The target is an HTH arsR-type domain-containing protein from Subtercola, possibly a single domain of it.

Target sequence: MSVSLVGHGDDYAAARAYRALGATSTRVEILRLVLASGEVSAAELMAALALTRNGVHHHLRALTDDGLLLERHTTHPRGSGPITYWRADPDEVLTMLEDLTAHVMSAAHLPTP

Starting antibody Fv, numbered sequentially along its heavy (H:) and light (L:) chains, with target residues left unprefixed: VH: EVKLHQSGAELVNPGASVKISCKAPGYTFTEDFMEWVKQRPGHGLEWIGEIILGNGRTNYNEKFKDKATFTADTSSNTAYMQLSSLTSDDSAVYYCAKDYFGYWGQGTTVTVSS VL: DIELTQSPSSMYASLGERVTITCKASQDIEEFLNWFQQKPGKSPKTLIYHASELMDGVPSRFSGSGSGQDYSLIISSLEFEDMGIYYCLQDLKQPKTFGGGTKLELK

This is the structural model for those sequences.
Amino acid sequence: MSVSLVGHGDDYAAARAYRALGATSTRVEILRLVLASGEVSAAELMAALALTRNGVHHHLRALTDDGLLLERHTTHPRGSGPITYWRADPDEVLTMLEDLTAHVMSAAHLPTP
Amino acid sequence: EVKLHQSGAELVNPGASVKISCKAPGYTFTEDFMEWVKQRPGHGLEWIGEIILGNGRTNYNEKFKDKATFTADTSSNTAYMQLSSLTSDDSAVYYCAKDYFGYWGQGTTVTVSS
Amino acid sequence: DIELTQSPSSMYASLGERVTITCKASQDIEEFLNWFQQKPGKSPKTLIYHASELMDGVPSRFSGSGSGQDYSLIISSLEFEDMGIYYCLQDLKQPKTFGGGTKLELK
Repeated sequence: MSVSLVGHGDDYAAARAYRALGATSTRVEILRLVLASGEVSAAELMAALALTRNGVHHHLRALTDDGLLLERHTTHPRGSGPITYWRADPDEVLTMLEDLTAHVMSAAHLPTP
Repeated sequence: EVKLHQSGAELVNPGASVKISCKAPGYTFTEDFMEWVKQRPGHGLEWIGEIILGNGRTNYNEKFKDKATFTADTSSNTAYMQLSSLTSDDSAVYYCAKDYFGYWGQGTTVTVSS
Repeated sequence: DIELTQSPSSMYASLGERVTITCKASQDIEEFLNWFQQKPGKSPKTLIYHASELMDGVPSRFSGSGSGQDYSLIISSLEFEDMGIYYCLQDLKQPKTFGGGTKLELK
């Protein structure tokens, strides 16, 4: 049996997970892009993902507050003032995903008296 | 309280340009941005774009990229929108907004004559 | 572009009535939805940001709810000063887009 109306493989599994768990797909895509790029600015995320500044900053703040992203403050290359870059902490991202998996699955192993 | 003050009403000829100012009180924040919105009767509200006040980086709605040009003067905490090649379709009230639309200017009416 | 469909486009309501205005997005906007009130001759005033967060100084009779594609603005007990046009805005995907508005008139 095949799933002909939705993308197959990774895209389908991710979309189902987002819907089932109520996860924010934009936040996941930001995380993926930062991991792939190493370090990004808000403007780069806005352009790559067609996101508003509000959308990008909201998700960056949430990810940073949870320790998944790290901020670096510097001066814009053209000298037009401060700019912030974000990079991902891949070990923290992996830990977060492992913690979620462990928590979800723990209820499946009810103790026997 | 944040109050945004826009420049006054403009009556202009077709083909001309107009420049609208929007002054924010207090300190200009390097990551702060100013939004611009167009309102015409019967067409509702349209987002024109935004400018980061500290570095002048702009982001335009594609619909308006050949119509509107944003600039900013950080020393006076003032953002500007220039509208070029004016036609009757540009007759509207134009608003600036700041802090994720939390604060709006009073509006600037632009009337393009006949 | 993300389309926002407001319902109703206009309505009449009595003082003290509970009013619900809806905004449906063409795709998931993740609660990046603002509500604005505009009185005749005035600039818009933001009532609610991020679907449910009440702006400082906005009366507590206003509330917002929703997620995904479906959002509502609720006025728990309509007051005379609540007359005007209400707009939603999505602030997740470029370009930012507004709903068509809901004109609220008192009976």

Every structure and every effect on binding described here is computed, not measured.

The first mutant carries L:p.Asp91Asn, and predicted binding is greatly reduced. In the parent, L:Asp91 of CDR-L3 hydrogen-bonds to Thr52 and Asn54, where a target loop turns into a helix. The mutant cannot be placed reliably on the target. Asparagine has nearly the same shape as aspartate, so the charge and accepting oxygens of the carboxylate probably matter.

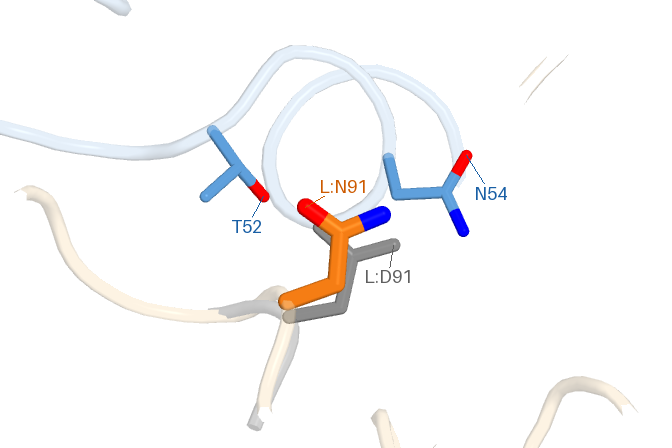
L:p.Asp91Asn beside Thr52 and Asn54, with the old side chain gray, the new one orange and target residues blue. Only one of the repeated predictions is pictured each time, with dashes for its possible hydrogen bonds; only those that persist from model to model count as bonds in the text.

Combining H:p.Phe33Pro with H:p.Ile52Val leaves predicted binding essentially unchanged. Both original residues, in CDR-H1 and CDR-H2 respectively, lie against Arg53 of that helix. Proline maintains the contact, while the shorter valine only grazes the arginine. This patch seems to tolerate smaller side chains, but the parent is kept.

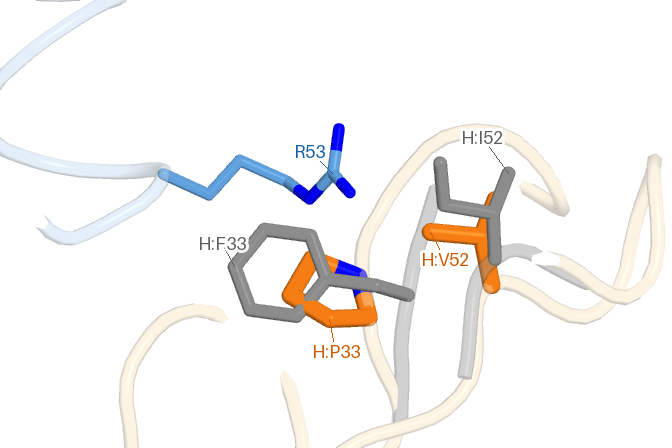
H:p.Phe33Pro and H:p.Ile52Val next to Arg53.

With H:p.Thr30Val and L:p.Leu92Ser, predicted binding is sharply reduced, and no dependable complex emerges. In the parent, H:Thr30 rests on Pro82 in a target strand, while L:Leu92 covers Leu51 and hydrogen-bonds to Thr52 through its backbone. Serine could give up that hydrophobic cover, though neither substitution can be blamed alone.

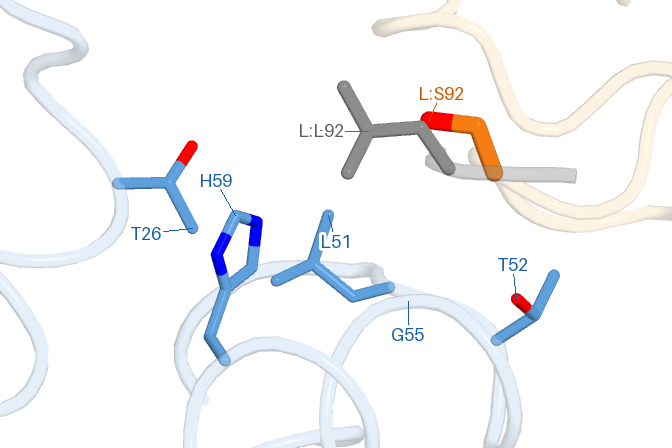
L:p.Leu92Ser with Thr26, Leu51, Thr52, Gly55 and His59.

The pair H:p.Ile52Gln and L:p.Glu30Gln also reduces predicted binding by a wide margin. L:Glu30, in CDR-L1, ordinarily touches Thr24 and hydrogen-bonds to His59 and to both the backbone and side chain of Thr26. The mutant's position on the target is uncertain. Neutralizing this acceptor may be costly, but so may putting a polar group in place of the isoleucine beside Arg53.

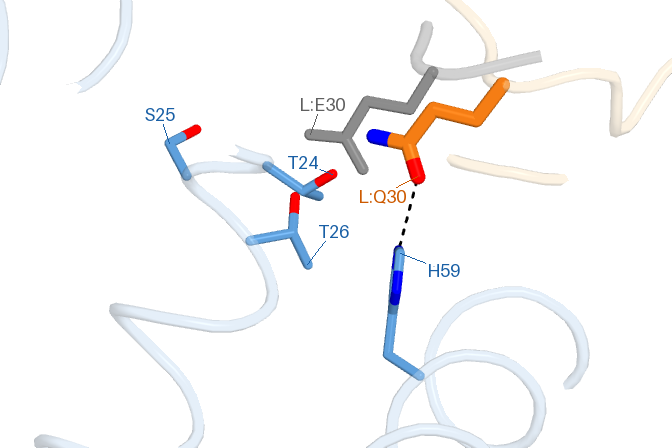
L:p.Glu30Gln with Thr24, Ser25, Thr26 and His59.

When H:p.Glu31Trp accompanies H:p.Asn55His, predicted binding is severely reduced. The original residues are peripheral, with H:Glu31 brushing His57 and Pro82, and H:Asn55 brushing Ser80. Such faint contacts do not explain why the mutant has no credible binding geometry. Crowding by the larger rings is one possibility.

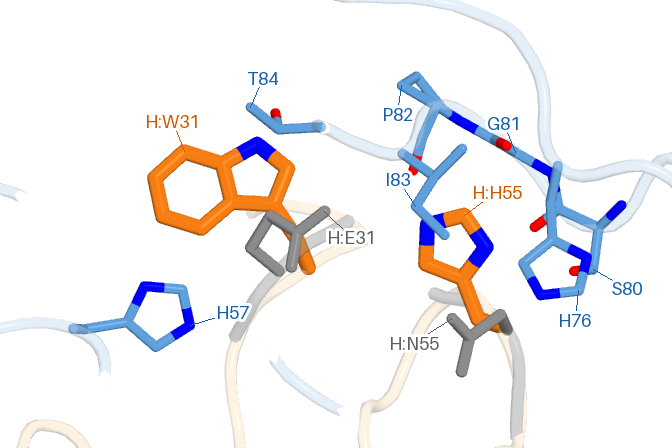
H:p.Glu31Trp and H:p.Asn55His, laid onto the parent's pose, near His57, Ser80, Pro82 and Thr84.

A single substitution, L:p.Glu30Leu, reduces predicted binding. Leucine cannot form the glutamate's hydrogen bonds, and it settles against His58 as the antibody shifts. L:Phe32 leaves Gly55 and His59, and L:His50 leaves His58. In exchange, the H:Glu31 backbone bonds to Arg53 and H:Phe33 reaches Met46. The glutamate thus appears to hold the light chain in register, and the parent stays.

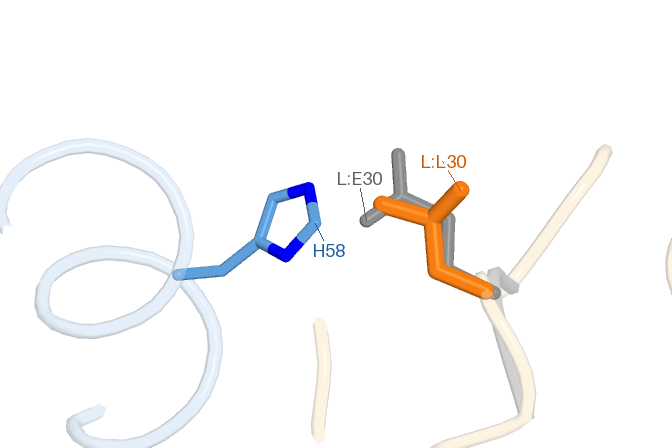
L:p.Glu30Leu near His58, with the old binder laid onto the new pose.

Pairing H:p.Asn55Arg with L:p.Asp91Glu leaves predicted binding much reduced, without a trustworthy model of the complex. Glutamate preserves the charge of L:Asp91, but its extra methylene may carry the carboxylate past Thr52 and Asn54. The long, cationic arginine introduced near Ser80 could also be responsible.

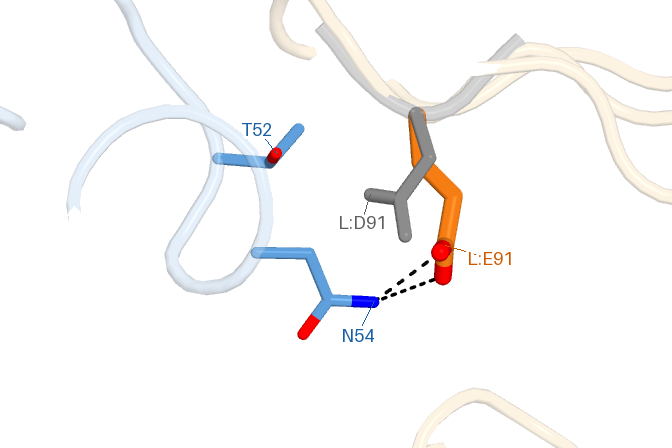
L:p.Asp91Glu beside Thr52 and Asn54.

The mutant L:p.Lys93Tyr shows improved predicted binding. Lysine at this CDR-L3 position lies against Leu51 only, whereas tyrosine meets both Leu51 and Thr26. A broad aromatic ring probably suits these uncharged side chains better than a flexible cation does, and it spans two separate segments of the target. This mutant becomes the parent.

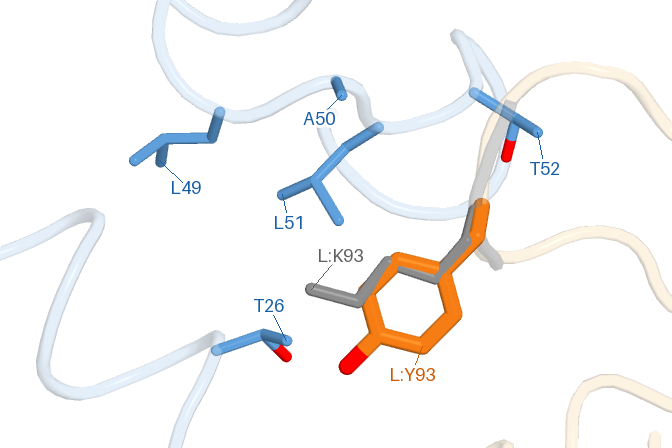
L:p.Lys93Tyr with Thr26, Leu49, Ala50, Leu51 and Thr52.

On the new parent, H:p.Phe33Gly together with L:p.Asp91Trp reduces predicted binding. Glycine all but loses Arg53. Tryptophan keeps the backbone bond to Thr52 and touches Asn54, but lacks the aspartate's side-chain hydrogen bonds. Nearby, L:Leu92 loses a bond to Thr52 and L:Gln94 its bond to the Leu51 backbone, while H:Thr30 leaves Pro82. New contacts from H:Glu50 to Arg53 and from L:Lys96 to Asn54 apparently fail to compensate, although the cost cannot be divided between the substitutions.

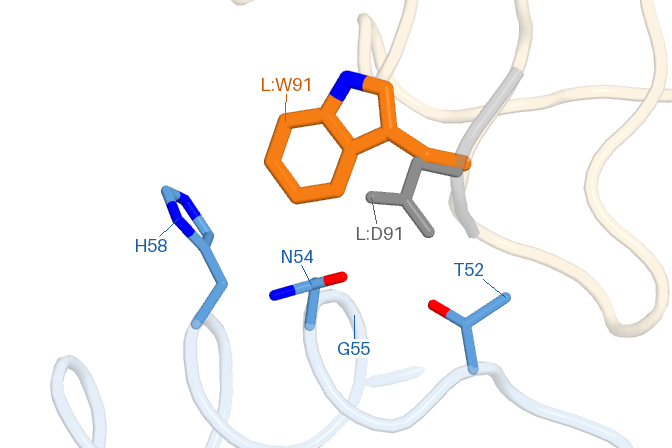
L:p.Asp91Trp with Thr52, Asn54, Gly55 and His58.

Predicted binding is about the same after H:p.Tyr100Gln. The CDR-H3 tyrosine leans on Asn54, and glutamine keeps that contact while adding a hydrogen bond. Elsewhere, H:Thr30 parts from Pro82. The aromatic ring seems dispensable, yet the new bond brings no net benefit, and the substitution is not carried forward.

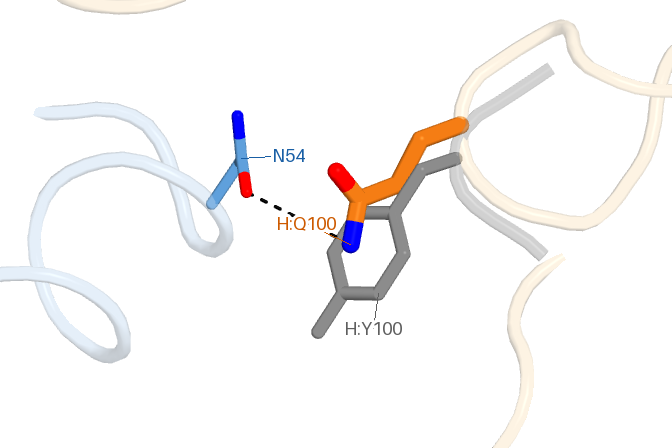
H:p.Tyr100Gln next to Asn54.

Introducing H:p.Gly54His and H:p.Arg57Glu into CDR-H2 improves predicted binding. Glycine has no lasting contact with the target, whereas histidine lies against Pro82. H:Arg57, which in this parent touches and hydrogen-bonds to His76, gives way to a glutamate that merely skims Ala43. Ring-to-ring contact with the proline is a plausible source of the gain, but the charge reversal may contribute. Both substitutions join L:p.Lys93Tyr in the parent.

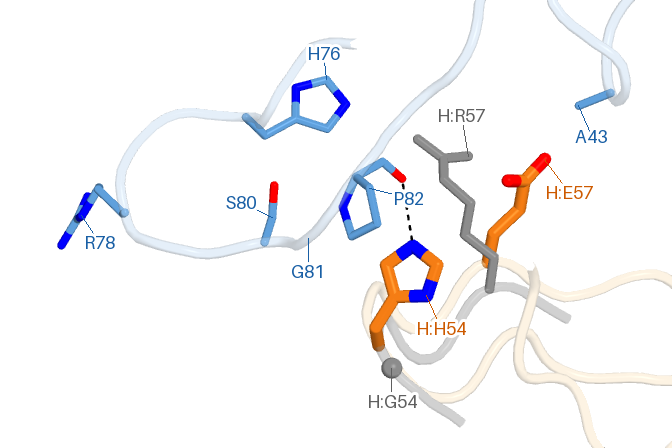
H:p.Gly54His and H:p.Arg57Glu with Ala43, His76, Arg78, Ser80, Gly81 and Pro82.

For L:p.Asp91Asn combined with L:p.Gln94Ile, predicted binding is strongly reduced. Asparagine retains the backbone bond to Thr52 and contact with Asn54, but its side chain hydrogen-bonds to neither. Isoleucine stays against Ala50 and Thr52 and keeps the main-chain bond to Ala50, yet loses the glutamine's contact with Leu51 and its bond to that residue's backbone. Polar links to this loop are therefore lost at both positions.

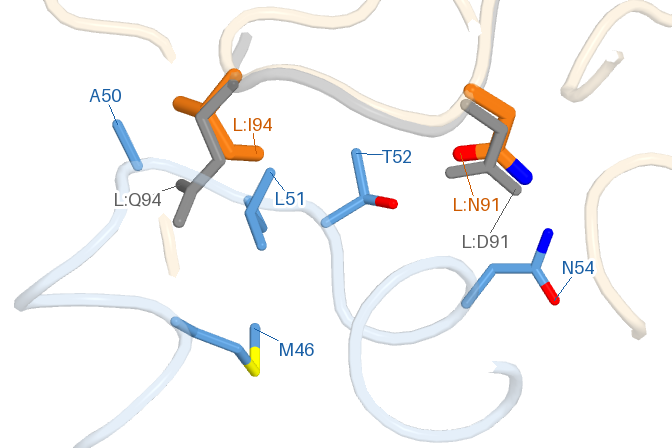
L:p.Asp91Asn and L:p.Gln94Ile with Met46, Ala50, Leu51, Thr52 and Asn54.

Made alone on the same parent, L:p.Asp91Asn reduces predicted binding, though less than the pair does. The side-chain bonds to Thr52 and Asn54 again disappear, and L:Phe32 loses touch with Asn54. This supports a need for the carboxylate. The comparison also suggests that replacing L:Gln94 carries a cost of its own, at least alongside the asparagine.

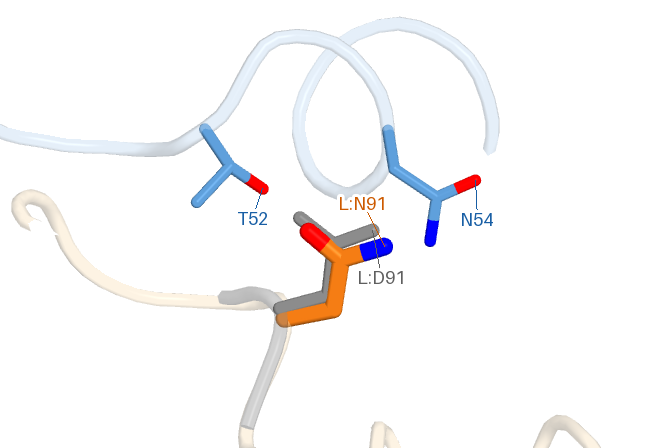
L:p.Asp91Asn with Thr52 and Asn54.

A mutant bearing H:p.Gly54His's replacement, H:p.His54Tyr, along with H:p.Tyr100Ser leaves predicted binding effectively unaltered. The new tyrosine covers Gly81 as well as Pro82, while serine makes no persistent contact and L:Phe32 withdraws from Asn54. Either both positions are permissive or a gain offsets a loss. The parent is retained.

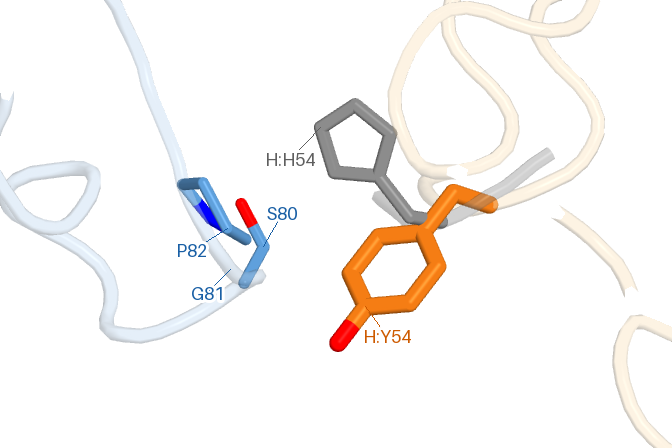
H:p.His54Tyr with Ser80, Gly81 and Pro82.

With L:p.Lys96Pro, predicted binding holds steady. Proline sits against Thr52 as lysine does, so the positive charge seems unnecessary. H:Glu31 gains contact with His57 and Thr84, including a bond to the Thr84 backbone. Meanwhile, L:Glu30 loses its bond to His59, L:Phe32 leaves Asn54, and L:Gln94 no longer rests on Ala50. These changes may cancel out, and lysine is kept.

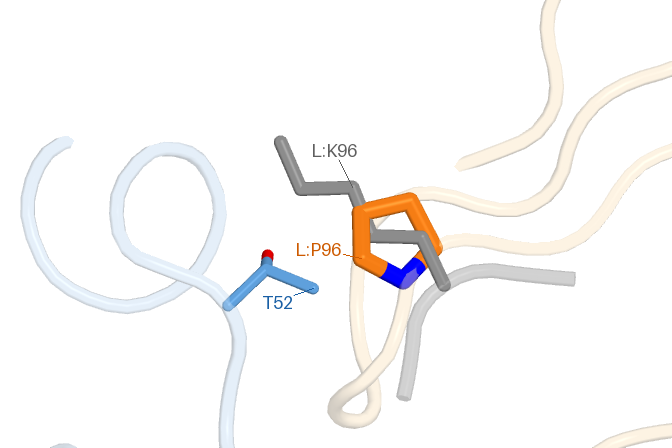
L:p.Lys96Pro next to Thr52.

The substitution L:p.Tyr93Leu reduces predicted binding. Tyrosine bridges Thr26 and Leu51, but leucine misses Thr26 and only brushes Ala50, Leu51 and Thr52. L:Glu30 also loses its close fit against Thr26 and its bond to that backbone. Since both lysine and leucine fare worse than tyrosine, the reach and flat face of the ring probably count for more than hydrophobicity alone.

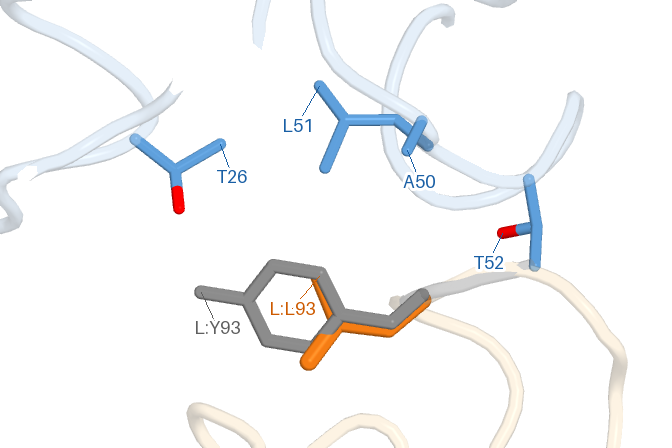
L:p.Tyr93Leu with Thr26, Ala50, Leu51 and Thr52.

The best design overall carries L:p.Lys93Tyr, H:p.Gly54His and H:p.Arg57Glu. Its predicted binding is greatly improved over that of the starting antibody, although the modelled interface is only moderately certain.

Final sequence: VH: EVKLHQSGAELVNPGASVKISCKAPGYTFTEDFMEWVKQRPGHGLEWIGEIILHNGETNYNEKFKDKATFTADTSSNTAYMQLSSLTSDDSAVYYCAKDYFGYWGQGTTVTVSS VL: DIELTQSPSSMYASLGERVTITCKASQDIEEFLNWFQQKPGKSPKTLIYHASELMDGVPSRFSGSGSGQDYSLIISSLEFEDMGIYYCLQDLYQPKTFGGGTKLELK

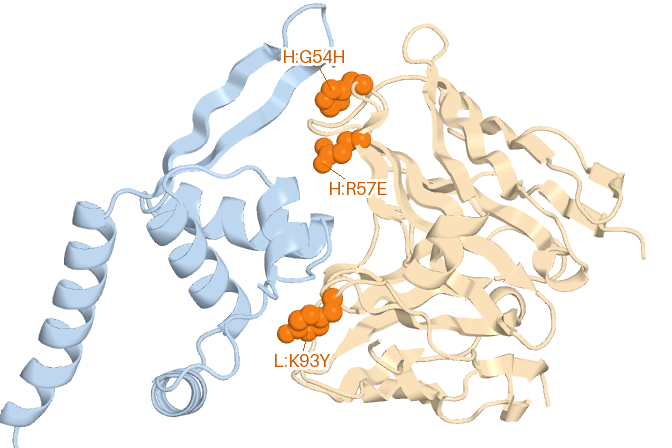
The final complex, with the target pale blue, the binder pale orange and side chains that differ from the start as orange spheres.

Against this target, the predictions favor a light chain that grips the loop from Ala50 to Thr52 and the helix beyond it. They call for a short carboxylate, L:Asp91, at Thr52 and Asn54, and a longer one, L:Glu30, at Thr26 and His59. An aromatic L:Tyr93 should span Thr26 and Leu51, and L:Gln94 should offer an amide to the Leu51 backbone. L:Leu92 is best kept, though it is changed only as part of a pair. L:Phe32 and L:His50 supply rings against the helix around His58, but neither is varied.

On the heavy chain, the favored design has a ring at H:54 against Pro82, introduced together with H:Glu57, and retains the untested salt bridge from H:Glu50 to Arg53. H:Tyr100 and L:Lys96 accept other side chains, as do H:Phe33 and H:Ile52 when exchanged for proline and valine. The predictions argue against removing either light-chain carboxylate or replacing L:Tyr93 with an aliphatic residue and, more tentatively, against adding bulk at H:31 and H:55.